Engineer: An arginine on one of the target's loops stands out at this site, in a patch where charged and aromatic side chains mix. The target is a RimJ/RimL family protein N-acetyltransferase from Tumebacillus, possibly just one domain of it, and the binder is a 79-residue minibinder.

The target sequence is: MIRPLTPADAASYWELRLQMLQAHPEAFSDSYEEALQRPNPIEIFEKRFAPSPTSFTLGAFTDNDQLVGVVTIVREQSQKLAHKANLYAMYVAPAARAKGYAQDLIRAAVAKVQTDLPGVEQINLTVTASNTAARTLYTKLGFQTYGHEARAIRVGDTFYDDDHMVLKLPH

The binder starts as: SPDAELYAGAPEPVREFGDELERSDDSPESSAALIKLLHRVEVAGPSLADAKLMLRLVRRKSKSPALRRAAQSAVNSWI

How does it sit?

Analyst: Every structure and outcome here is computed, with each change judged from a predicted interface and nothing measured. That arginine is the target's Arg38, which hydrogen bonds to Ser73 in the binder's fifth helix. The same helix reaches the target's Arg17, Ser29, Asp30 and Arg48. The binder's third helix lies against the target's Ile44 and Lys47, while its fourth helix and tail meet Tyr88 on a target strand.

Engineer: Each round is compared with the best design so far, the parent sequence. What does H39L do, in the binder's third helix?

Analyst: It ranks about the same, so the parent sequence stays. Neither histidine nor leucine keeps a steady contact with the target in this pose.

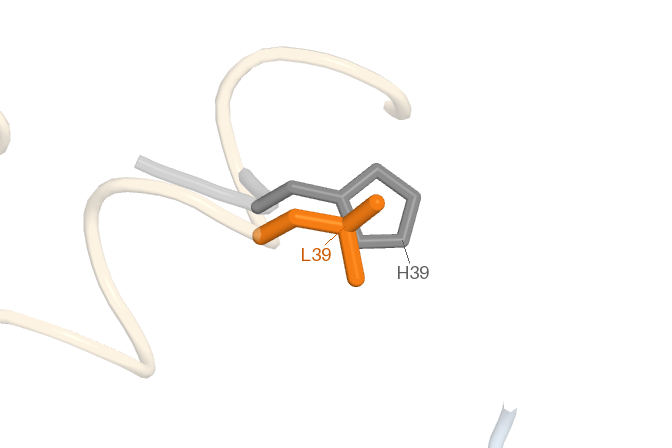
H39L, with no target residue near enough to draw; in these close-ups the old side chain is gray, the new one orange and target residues blue. Throughout, dashed lines are the polar contacts of just the one model drawn; a bond that most other predictions lack is treated as absent in the text.

Engineer: What about N76I, in the fifth helix?

Analyst: The predicted effect is negative, and the change is dropped. The binder's Asn76 rests against the target's Ser29 and Asp30, whereas the isoleucine variant cannot be placed reliably. A small polar amide probably suits that polar loop better than a branched hydrocarbon.

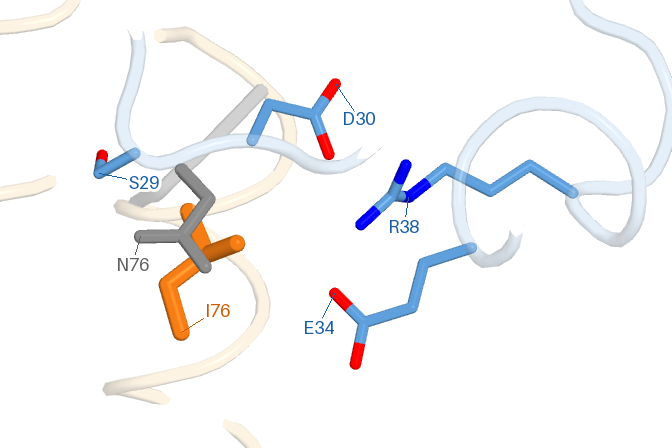
N76I beside the target's Ser29, Asp30, Glu34 and Arg38.

Engineer: And P11Q+N76K?

Analyst: That pair ranks far worse and is set aside. In the parent sequence, Pro11 on a binder loop touches the target's Gln77, and Asn76 meets Ser29 and Asp30. The variant has no dependable pose. Lysine might seem a natural partner for Asp30, but the target's Arg38 is also nearby. Either change could be responsible.

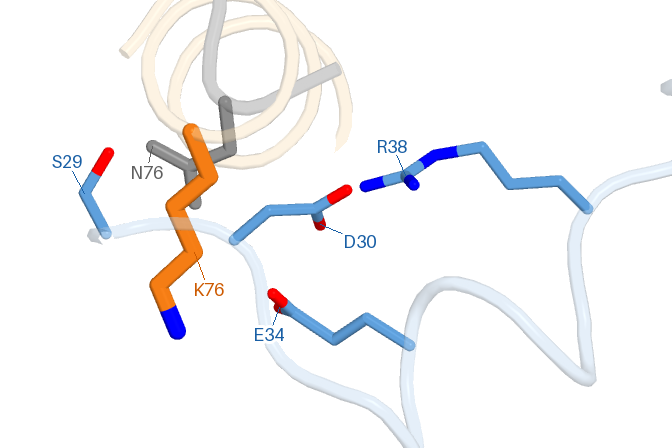
N76K laid onto the earlier design's pose, with the target's Ser29, Asp30, Glu34 and Arg38.

Engineer: How does L48Q+N76Y fare?

Analyst: Far worse than the parent sequence, which stands. Leu48, in the binder's fourth helix, lies against the target's Asn86 and makes a backbone hydrogen bond to Tyr88. With glutamine there and a bulky tyrosine at 76, the binder's placement becomes uncertain. I cannot divide the blame, though every variant lacking Asn76 has lost ground.

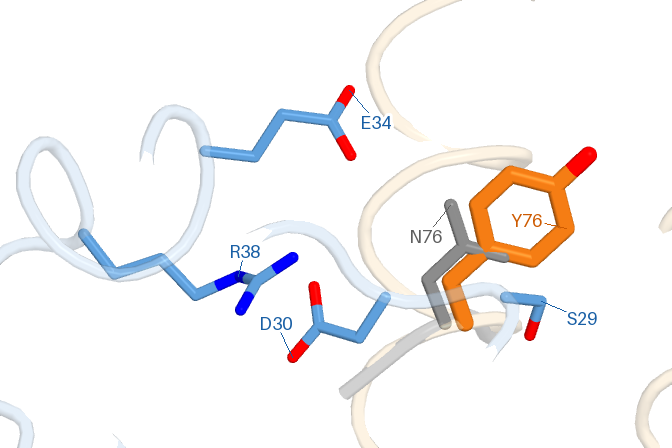
N76Y laid onto the earlier design's pose, near the target's Ser29, Asp30, Glu34 and Arg38.

Engineer: What happens with I79M, at the binder's tail?

Analyst: It ranks better and becomes the parent sequence. Both side chains lean on the target's Tyr88, and the binder's Asn76 gains a backbone hydrogen bond to the target's Arg17. Methionine is unbranched and flexible, so it may fit against the ring while letting the neighboring helix settle.

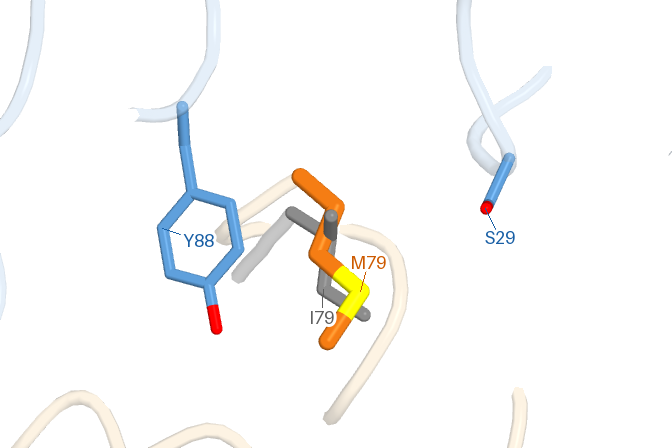
I79M with the target's Ser29 and Tyr88.

Engineer: What do you get for P11L+L48E?

Analyst: A negative predicted effect, so neither is kept. The binder's Leu11 touches the target's Gln77, as proline does. Glu48 gives up leucine's packing against the target's Asn86 and hydrogen bonds to Tyr88. Polar bonds may not repay the cost of taking a charge out of water, although the loss of the rigid proline could also matter.

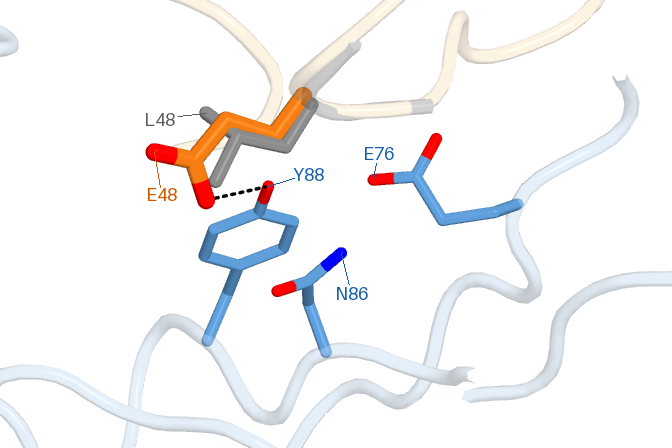
L48E among the target's Glu76, Asn86 and Tyr88.

Engineer: And M79A?

Analyst: This ranks far worse, and methionine stays. The binder's Met79 lies against the target's Tyr88, but with alanine no convincing pose emerges. A lone methyl group is presumably too short to hold the tail on that ring.

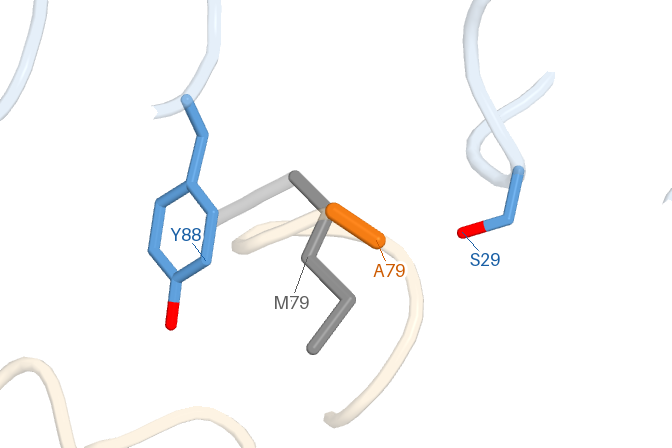
M79A with the target's Ser29 and Tyr88.

Engineer: What does H39L do in the parent sequence that carries Met79?

Analyst: Here it ranks far better, and it is carried forward. The binder's His39 only grazes the target's Ile44, while Leu39 settles against the target's Pro39, a good nonpolar match.

Other contacts rearrange too. The binder's Glu42 gains a salt bridge with the target's Arg38 and packing against Ile44, but loses its backbone bond to Arg48. The binder's Val43 moves from the target's Lys47 to Glu43, and Pro11 leaves the target's Gln77. Since the same change is neutral with Ile79, its value seems to depend on how the tail seats the binder.

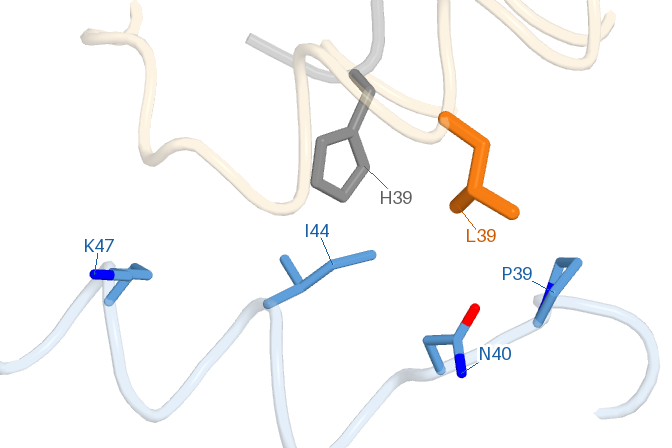
H39L with the target's Pro39, Asn40, Ile44 and Lys47.

Engineer: Next is K52E, in the fourth helix.

Analyst: The predicted effect is strongly negative, so lysine remains. The binder's Lys52 just brushes the target's Tyr88, and glutamate makes no lasting contact, yet the pose shifts. The binder's Leu39, Val43 and Ser47 lose the target's Pro39, Glu43 and Gln77, respectively. Pro11 returns to that glutamine, and the binder's Glu42 bonds to the target's Arg48. Reversing the charge may favor a different seating, but the local contacts don't explain so large a drop.

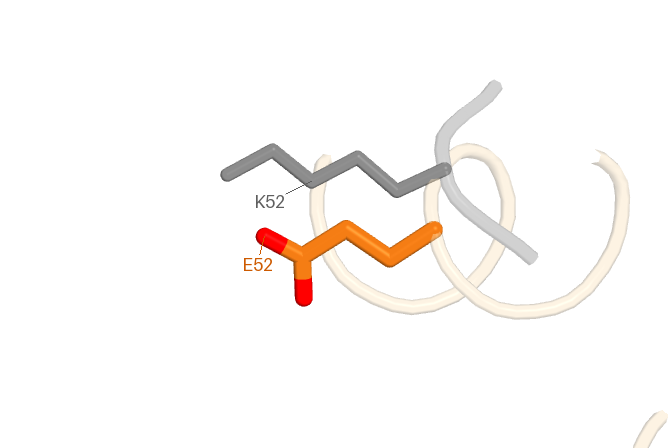
K52E, with the old binder laid onto the new pose and no target residue near enough to draw.

Engineer: How about V43I+S77L, in the third and fifth helices?

Analyst: Together they rank better, and both join the parent sequence. The binder's Ile43 keeps valine's contact with the target's Glu43 and also reaches Asn40. The binder's Ser77 hydrogen bonds to the target's Arg17 and Arg48, whereas Leu77 nestles against Trp14, Arg38 and Phe45. Aromatic rings and the hydrocarbon stem of an arginine are plausible partners for leucine, but I cannot credit either change alone.

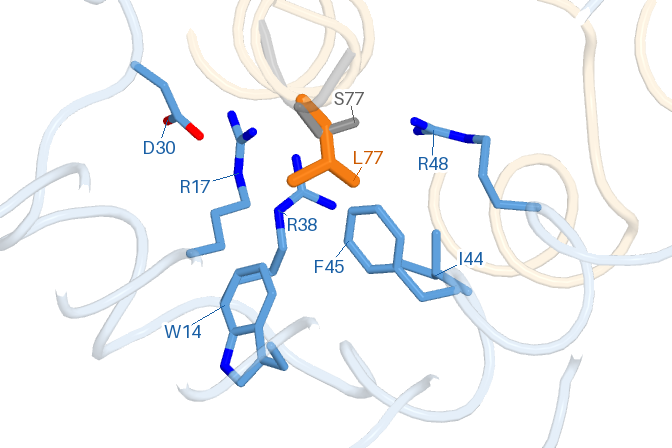
S77L amid the target's Trp14, Arg17, Asp30, Arg38, Ile44, Phe45 and Arg48.

Engineer: What follows from I43Q?

Analyst: It ranks worse, so isoleucine is retained. Close packing against the target's Asn40 and Glu43 gives way to glancing contact with those residues, Ile44 and Lys47. Even among polar neighbors, a compact nonpolar side chain appears to fit more snugly.

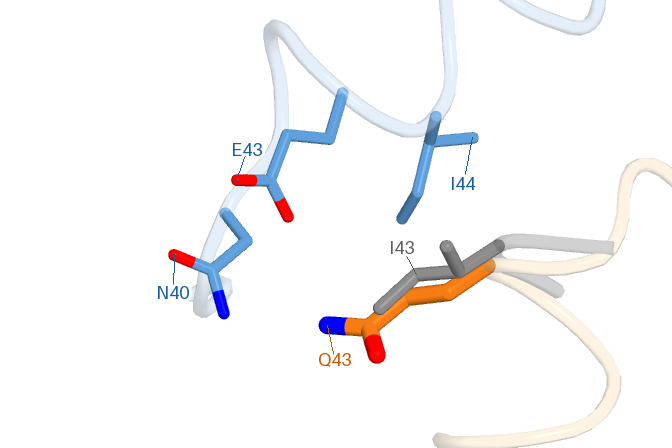
I43Q beside the target's Asn40, Glu43 and Ile44.

Engineer: And M79E?

Analyst: The predicted effect is negative, leaving the parent sequence as it is. Glutamate still reaches the target's Tyr88, but the backbone hydrogen bond that the binder's Met79 now makes to the target's Arg17 disappears. A carboxylate is probably a poorer partner for the ring.

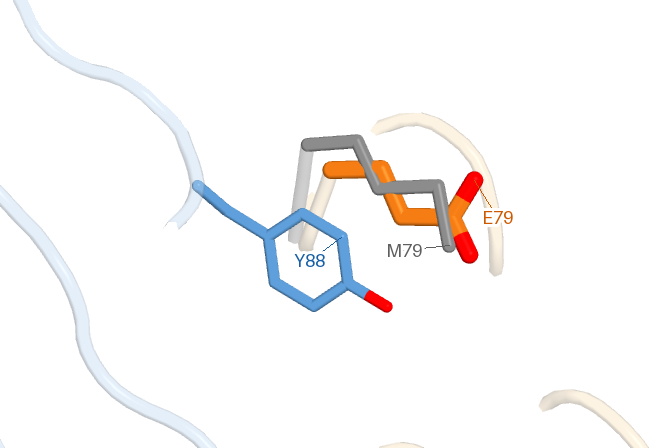
M79E next to the target's Tyr88.

Engineer: What does L48F give?

Analyst: The ranking is essentially unchanged, and leucine stays. Either side chain sits against the target's Val74 and Tyr88, so there seems to be room for a ring. The binder's Lys52 gains a salt bridge to the target's Glu76, while Met79 loses its backbone bond to Arg17. Those may offset each other.

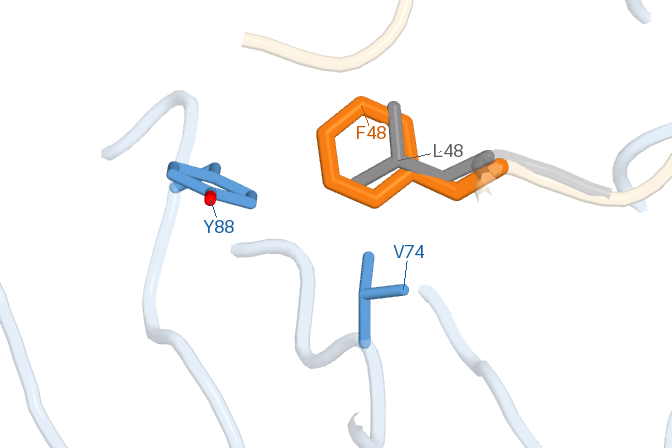
L48F with the target's Val74 and Tyr88.

Engineer: How does M79Q compare?

Analyst: It ranks worse and is not adopted. Like glutamate, glutamine keeps the contact with the target's Tyr88 and loses the backbone bond to Arg17. It is neutral and close to methionine in length, which suggests that polarity is a problem here even without charge.

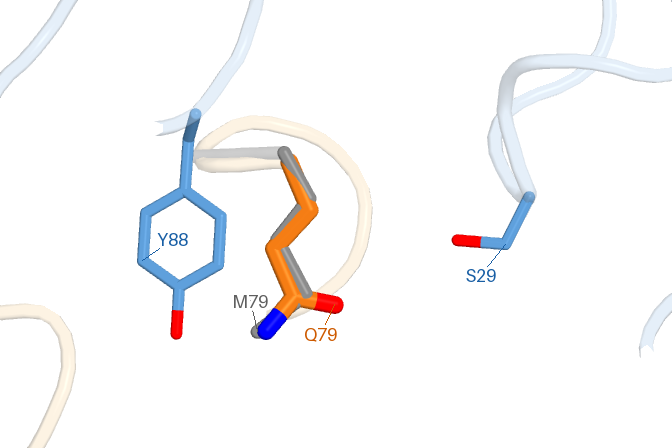
M79Q with the target's Ser29 and Tyr88.

Engineer: And L39M+E42W, both in the third helix?

Analyst: The predicted effect is large and negative, so both are discarded. The binder's Met39 does not hold leucine's contact with the target's Pro39. Trp42 lies against the target's Arg38 but cannot form glutamate's salt bridge, and the packing on Ile44 goes. Farther off, the binder's Leu77 loses the target's Trp14 while gaining backbone bonds to Arg17 and Arg48, and Met79 loses its bond to Arg17. Either change could drive this disruption.

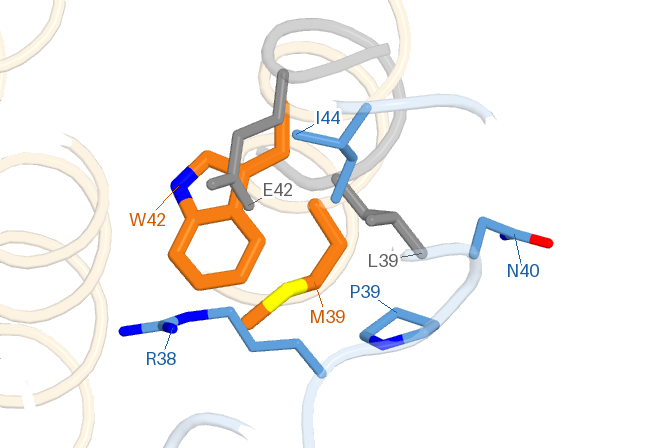
E42W and L39M with the target's Arg38, Pro39, Asn40 and Ile44.

Engineer: Which design comes out best overall?

Analyst: The one carrying H39L+V43I+S77L+I79M. It ranks far better than the start and has a confidently predicted interface, though whether it really binds is unknown.

Its sequence is: SPDAELYAGAPEPVREFGDELERSDDSPESSAALIKLLLRVEIAGPSLADAKLMLRLVRRKSKSPALRRAAQSAVNLWM

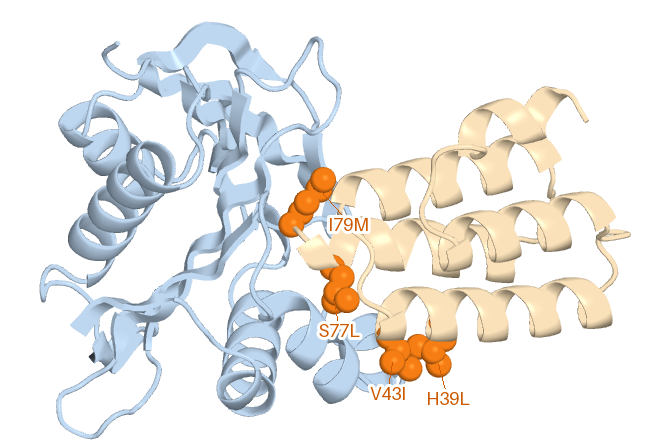
The whole final complex, with the target pale blue, the binder pale orange and the side chains that differ from the start as orange spheres.

Engineer: So what does this target want from a binder?

Analyst: The predictions favor nonpolar anchors with a few well-placed polar groups. The binder's Met79, long and nonpolar, covers the target's Tyr88, and leucine or phenylalanine at 48 meets Val74 and Tyr88. With Met79 present, Leu39 suits the target's Pro39. Ile43 against the target's Asn40 and Glu43, and Leu77 against Trp14, Arg38 and Phe45, are favored as a pair.

For polar contacts, the best design keeps Asn76 by the target's Ser29 and Asp30, with Glu42 and Ser73 engaging Arg38. Ser73 is never varied, nor is the binder's Trp78, which rests on the target's Arg48 and Val74.

The predictions argue against a tiny or polar residue at binder position 79, glutamine at 43, glutamate at 52 and isoleucine at 76. Lysine or tyrosine at 76, polar residues at 48, methionine at 39, tryptophan at 42 and replacements for Pro11 also look unfavorable, but that evidence comes only from paired changes.